Designing a minibinder against a Bacteroidota DUF5348 protein

An exposed aspartate, set among other acidic residues beside a run of tyrosines, marks this mostly loop-built site on a DUF5348 domain-containing protein from Bacteroidota. Nothing was measured in a lab: every structure and every effect described here was computed.

Target sequence: MDYNELISNGKPKIKSRIDGDFEGFDDEILFPLYNGQFWIQKNYKYWYHYSYMANVTIYEYRNSYFLTVDGQKQFVEVELIDDVIKATIVNDFNGWSGDTIFELDNGQIWKQSEYDYDYNYSYRPDAIIYSNGYDYKILVEGNSVGVKRIK

Starting binder, 91 residues: NEEEKEEEEKLFRRNRKRLRRAKRERSRRIRKSGAKKMSEEEKEKLRKKAEAEVRAKLQKLLKETSNPEFKKELIELGSGFKPMIDQALNQ

Structure prediction before any mutation:
């Protein structure tokens, strides 16, 4: 399937904007929309494109959903998810280094479950915990890492 | 053997992710700095610094990569930084 087939034959179900910065496609990207929905990228597809609050349309085609960016001939398969927790990290955040603990203002505590590192600093950043259908991930300051709840 | 191939591919996917993150972080830093309003001389300093940092990251990852097809993909990914930084300097 290519872009023209999707646009010609797909049914536009959602028209919204990305809630924040849009940086294109990568692997398992979370797309928070201003309409309150969360969609996750299903298949690896790398495309870099920066647009603040990008206008997007999600098409339904053959029982699947595809996100497009207005004005761009690019699309990626996505899935609506509802297993999402929005919270704030309660202390200084310095990224993660392999065994990092995330304490949230909702009382939950999550632990890094994925080998990865990210060195960054922010004070009490927003966090989004979401599932890719297999594992949980935490999104902080535009980066994600696998996590598992421990409290 | 099959276990060595799986571990090599896992390392490659991790290193590819690290390079993509490095590119995005440098672009984000420049965008947040308000570079669009800077002089062309100041923009050129920011461009050279960001390009040098991504190039250094790429070289480190290439040393960790023995598979020639994986090396080629990392090099291509690194070359994609120029348009990203150009956009960040002008937005």
């Amino acid at each position: 399937m290519d872009y023209n087939e999707l646009i010609s034959n797909g049914k536009p179900k959602i028209k919204s904007r990305i809630d924040g910065d849009f940086e294109g496609f990568d692997d398992e990207i979370l797309f928070p929309l201003y309409n309150g929905q969360f969609w996750i990228q299903k298949n690896y597809k790398y495309w870099y494109h920066y647009s603040y609050m990008a206008n997007v349309t999600i098409y339904e085609y053959r029982n699947s959903y595809f996100l497009t960016v207005d004005g761009q001939k690019q699309f990626v398969e996505v899935e609506l998810i509802d297993d999402v927790i929005k919270a704030t990290i309660v202390n200084d955040f310095n990224g993660w280094s392999g065994d990092t603990i995330f304490e949230l203002d909702n009382g939950q505590i999550w632990k890094q479950s994925e080998y990865d590192y990210d060195y960054n600093y922010s004070y009490r950043p927003d966090a989004i915990i979401y599932s890719n259908g297999y594992d949980y991930k935490i999104l902080v300051e535009g980066n994600s890492v696998g996590v598992k709840r421990i409290k | 053997n099959e276990e060595e191939k799986e571990e090599e591919e896992k390392l490659f996917r991790r290193n590819r992710k690290r390079l993509r993150r490095a590119k995005r972080e440098r672009s984000r830093r420049i965008r947040k700095s308000g570079a669009k309003k800077m002089s062309e001389e100041e923009k050129e300093k920011l461009r050279k610094k960001a390009e040098a940092e991504v190039r250094a990251k790429l070289q480190k990852l290439l040393k960790e990569t023995s598979n020639p097809e994986f090396k080629k993909e990392l090099i291509e990914l690194g070359s994609g930084f120029k348009p990203m930084i150009d956009q960040a300097l002008n937005q």

The binder's first helix presented arginines and lysines to the target's E23, D26, E114 and D116, while binder L77 and M84 rested on target Y46 and Y48. This design was the first lead, and all mutations refer to the binder.

1. R18A+R21K+R31Y sent computed binding sharply down. R18 had rested on target Y117, R21 had paired with D116, and R31 had touched Y48 and Y50. The candidate could not be placed reliably, leaving the culprit unclear.

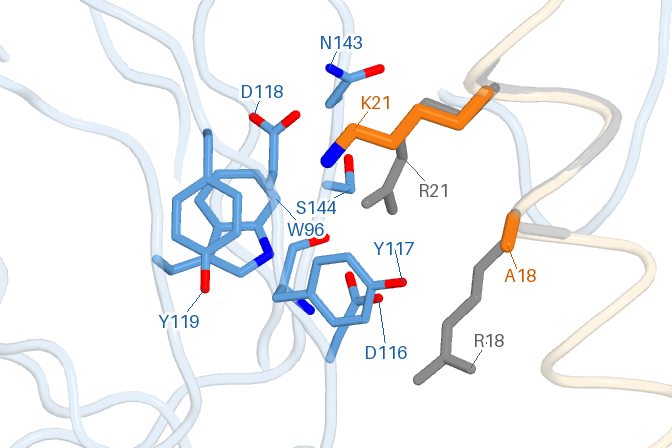
R21K and R18A overlaid on the earlier pose near D116 and Y117, with old side chains gray, new ones orange and target residues blue. Dashes in these pictures mark polar contacts in a single prediction; the text goes by what most predictions agree on, which may be fewer bonds.

2. R20W reduced predicted binding. The arginine had formed a salt bridge with target D26 and a hydrogen bond with Y44; tryptophan only lay against D26, I29 and Y46. Binder K17 and R24 also lost salt bridges, so here the ring apparently did not repay the lost polar contacts.

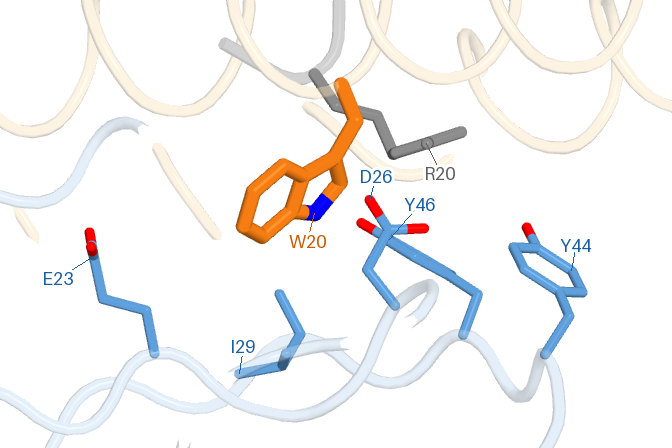
R20W beside target D26, I29, Y44 and Y46.

3. K17R+R21M+R28K came out far behind in the prediction, with no dependable pose. The original residues had paired with target E114, D116 and E23. Methionine cannot form a salt bridge and lysine offers fewer hydrogen bonds than arginine, but neither change was isolated.

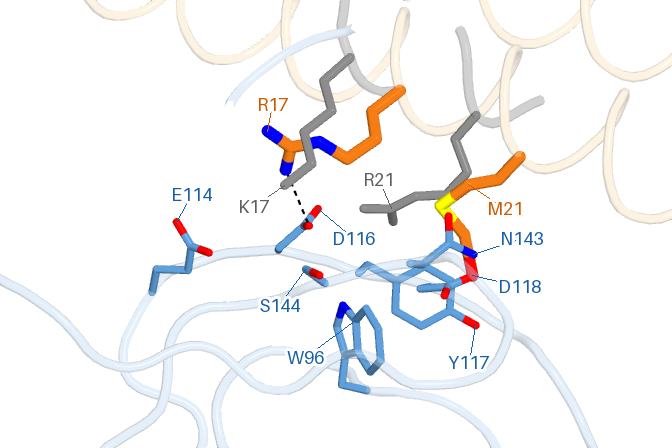
R21M and K17R near target E114, D116 and N143.

4. R16K+R24K+E25K improved predicted binding and became the current lead. Binder E25 had sat near the like-charged target D118; K25 formed a salt bridge with it and hydrogen-bonded to the Y119 backbone. K24 kept the bridge to target D26 and touched Y48, while position 16 let go of Y44. Turning repulsion into attraction is a plausible explanation, though the mutations came together.

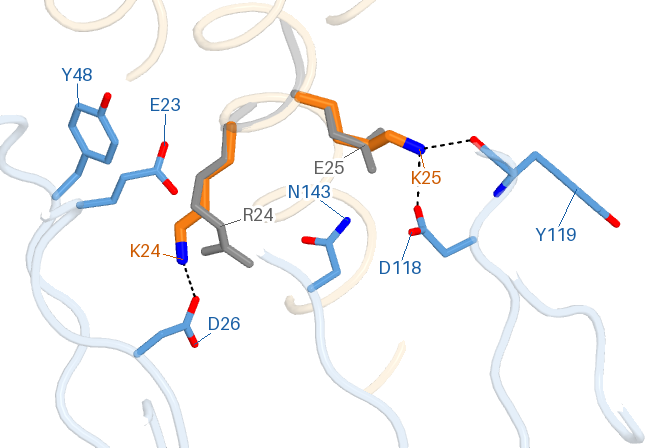
R24K and E25K with target D26, Y48, D118 and Y119.

5. R14L+K25G+R28Q scored far below the current lead. L14 spread across target Y115, D116 and Y117, but G25 abandoned D118. Q28 kept only a hydrogen bond to target E23, where arginine had made a salt bridge and also held G142 and N143. The extra packing probably could not offset the missing charges.

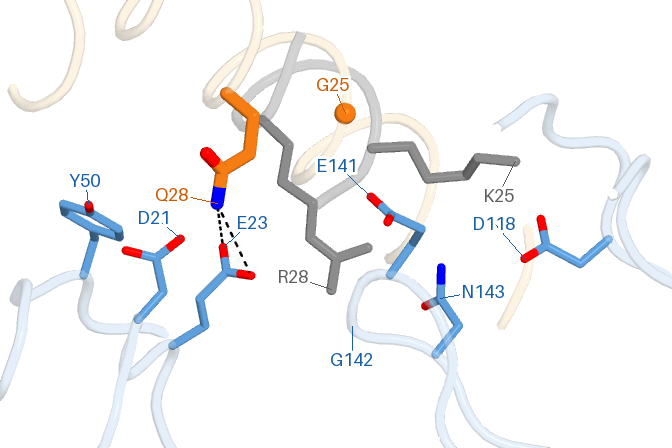
R28Q and K25G near target E23, D118, G142 and N143.

6. K17L+R20W+R21A was predicted to be strongly deleterious, and no convincing complex emerged. It removed the charges that had paired with target E114, D26 and D116, plausibly too much for so acidic a surface.

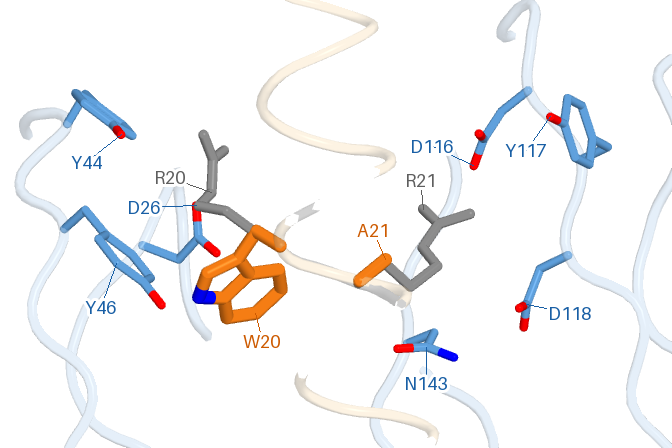
R20W and R21A overlaid on the earlier pose near target D26, Y46 and D116.

7. R14L+K17Y+R31Y greatly reduced predicted binding, leaving the pose uncertain. R14 had lain on target Y115, K17 had paired with E114, and R31 had met Y48 and Y50. Again the helix lost positive charge, though no single position could be blamed.

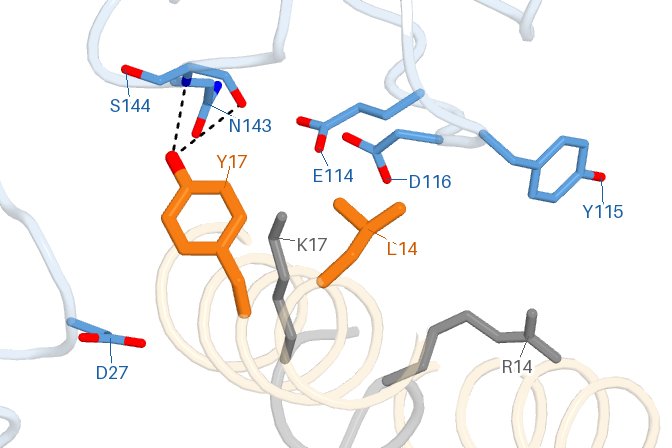
K17Y and R14L near target E114, Y115 and D116.

8. R20W+S27V+A88G came out ahead in the prediction and was carried forward. The binder shifted, leaving target Y115 and Y117 while its R13 found D27 and Y44. W20 gave up arginine's salt bridge but nestled against target D26, Y46, W47 and Y48, hydrogen-bonding to the F25 backbone. V27 packed against Y48, which serine had only grazed; position 88 made no lasting contact either way. Since R20W alone had fallen behind, its value seemingly depended on the accompanying mutations or the newer lead.

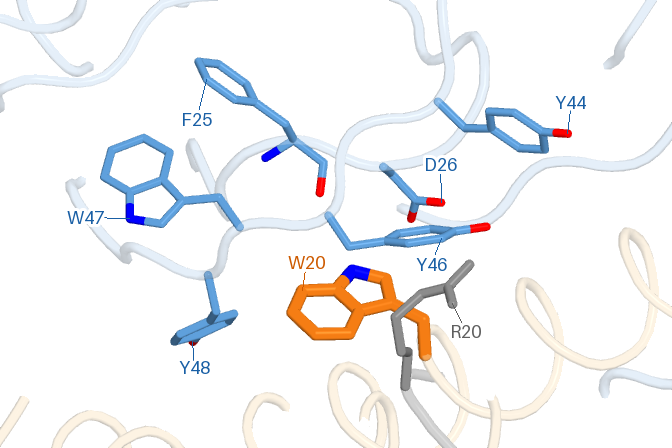
R20W among target F25, D26, Y46, W47 and Y48.

9. K71R left predicted binding essentially unchanged and was not kept. Neither side chain at this third-helix position held on to the target.

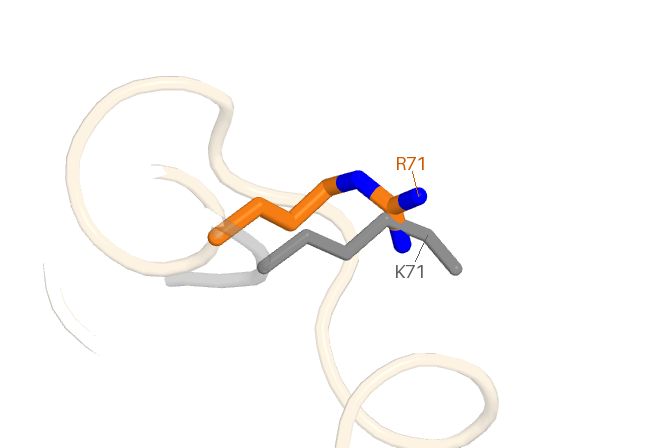
K71R, with no target residue close enough to draw.

10. R28A made computed binding drop steeply, with no trustworthy pose. This single mutation removed a salt bridge to target E23 and hydrogen bonds to the G142 backbone and N143. The arginine probably anchored the helix by spanning these two parts of the site.

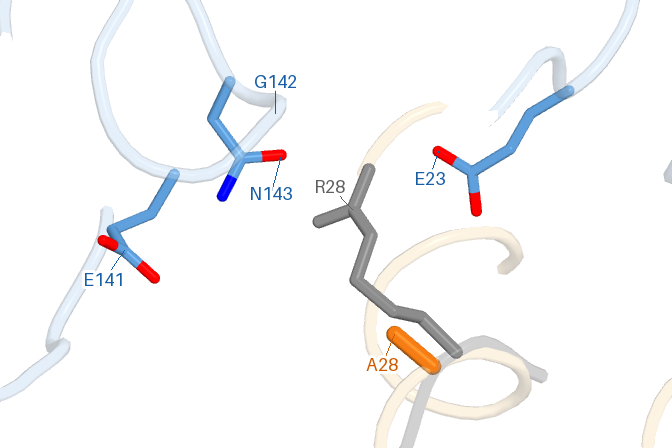
R28A overlaid on the earlier pose near target E23, G142 and N143.

11. R13Q+R31L+L77R scored far below the current lead and could not be positioned reliably. R13 had paired with target D27, R31 with D21 and E23, and L77 had covered Y46. Lost charges, a disturbed hydrophobic contact or both might be responsible.

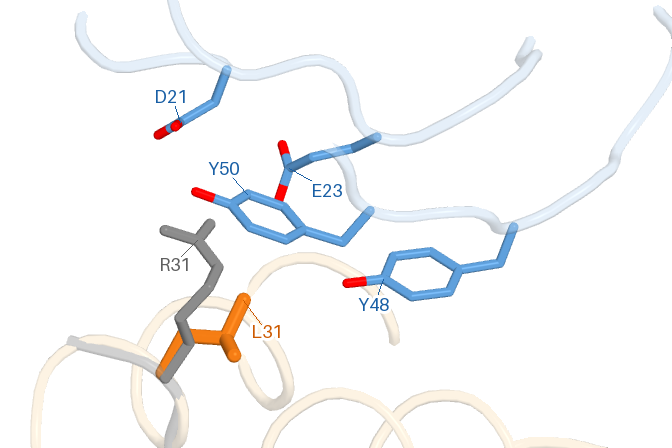
R31L overlaid on the earlier pose near target D21, E23 and Y50.

12. K17P was predicted to be highly deleterious, yielding no settled complex. Lysine had touched target D27 and paired with E114. Proline lacks both the charge and a backbone amide hydrogen, so it may also have distorted the main binding helix.

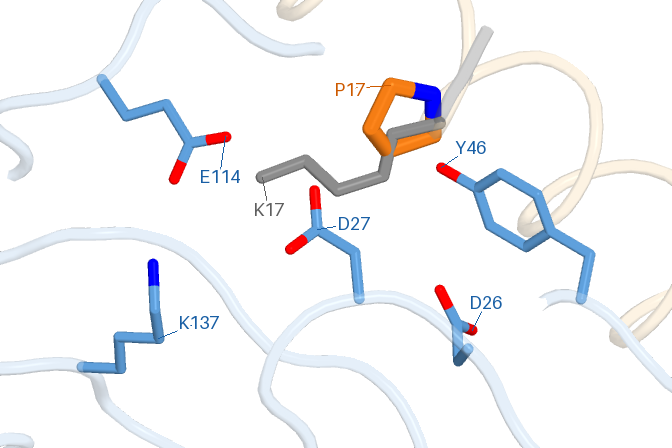
K17P overlaid on the earlier pose near target D27 and E114.

13. R13M+K24H+K25Q fell far behind in the prediction. Salt bridges to target D27, D26 and D118 gave way, respectively, to a glancing methionine contact, histidine packing on E23 and Y48, and a glutamine hydrogen bond. Binder W20 also lost its bond to target F25. Largely neutral side chains appeared to be poor substitutes here.

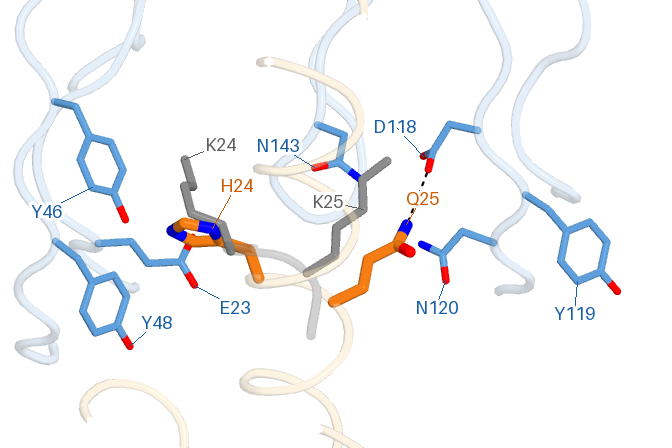
K24H and K25Q near target E23, Y48 and D118.

14. K17R raised computed binding and became the current lead. Arginine kept the salt bridge to target E114 and added one to D27, while its backbone hydrogen-bonded to Y46. Lysine's close approach to the like-charged target K137 disappeared. The broader guanidinium group likely served both acids better. The same mutation had been in candidate 3, but with other changes and on an earlier lead.

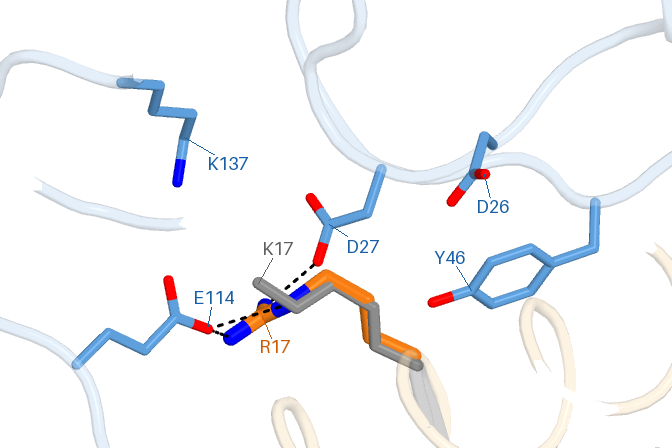
K17R with target D27, Y46, E114 and K137.

15. K16Y+K24W+Q87V sharply reduced predicted binding, and the pose was unresolved. K16 had by then hydrogen-bonded to target Y44, K24 had paired with D26, and Q87 had bonded to the Y50 backbone. Lost polar contacts or added bulk could explain this.

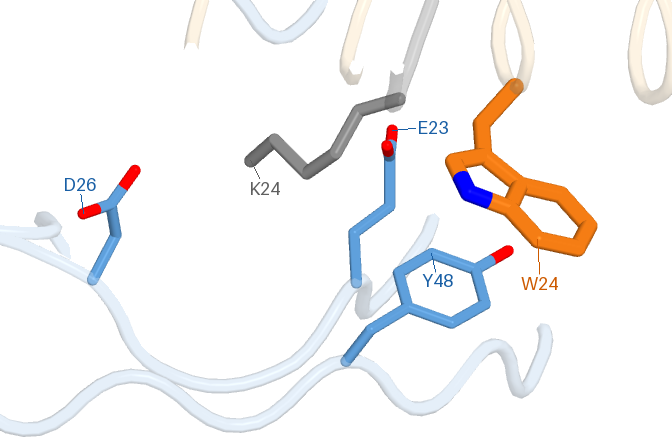
K24W near target E23, D26 and Y48.

Candidate 14 was the best overall, carrying R16K+K17R+R20W+R24K+E25K+S27V+A88G. It had a confidently modelled interface and was predicted to bind far better than the start.

Final sequence: NEEEKEEEEKLFRRNKRRLWRAKKKRVRRIRKSGAKKMSEEEKEKLRKKAEAEVRAKLQKLLKETSNPEFKKELIELGSGFKPMIDQGLNQ

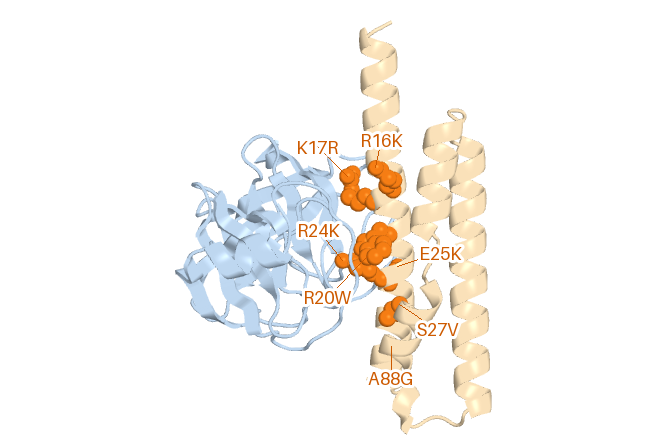
The final complex, with the target pale blue, the binder pale orange and mutated side chains as orange spheres.

The predictions favor a positively charged helix that matches the target's acids. The clearest support is for binder R28, spanning target E23, G142 and N143, and binder R17, between target D27 and E114. Evidence from combined mutations also favors keeping binder R13 at target D27 and E28, R21 and K24 at D26, K25 at D118, and R31 at D21 and E23.

Hydrophobic side chains fit best on the target's aromatic stretch from Y46 to Y48, where binder W20, V27, L77 and M84 sat, although tryptophan appeared in an improved candidate only alongside S27V and A88G. The predictions argue against proline in the binding helix, stripping several positive charges at once and, more tentatively, placing an acid opposite target D118.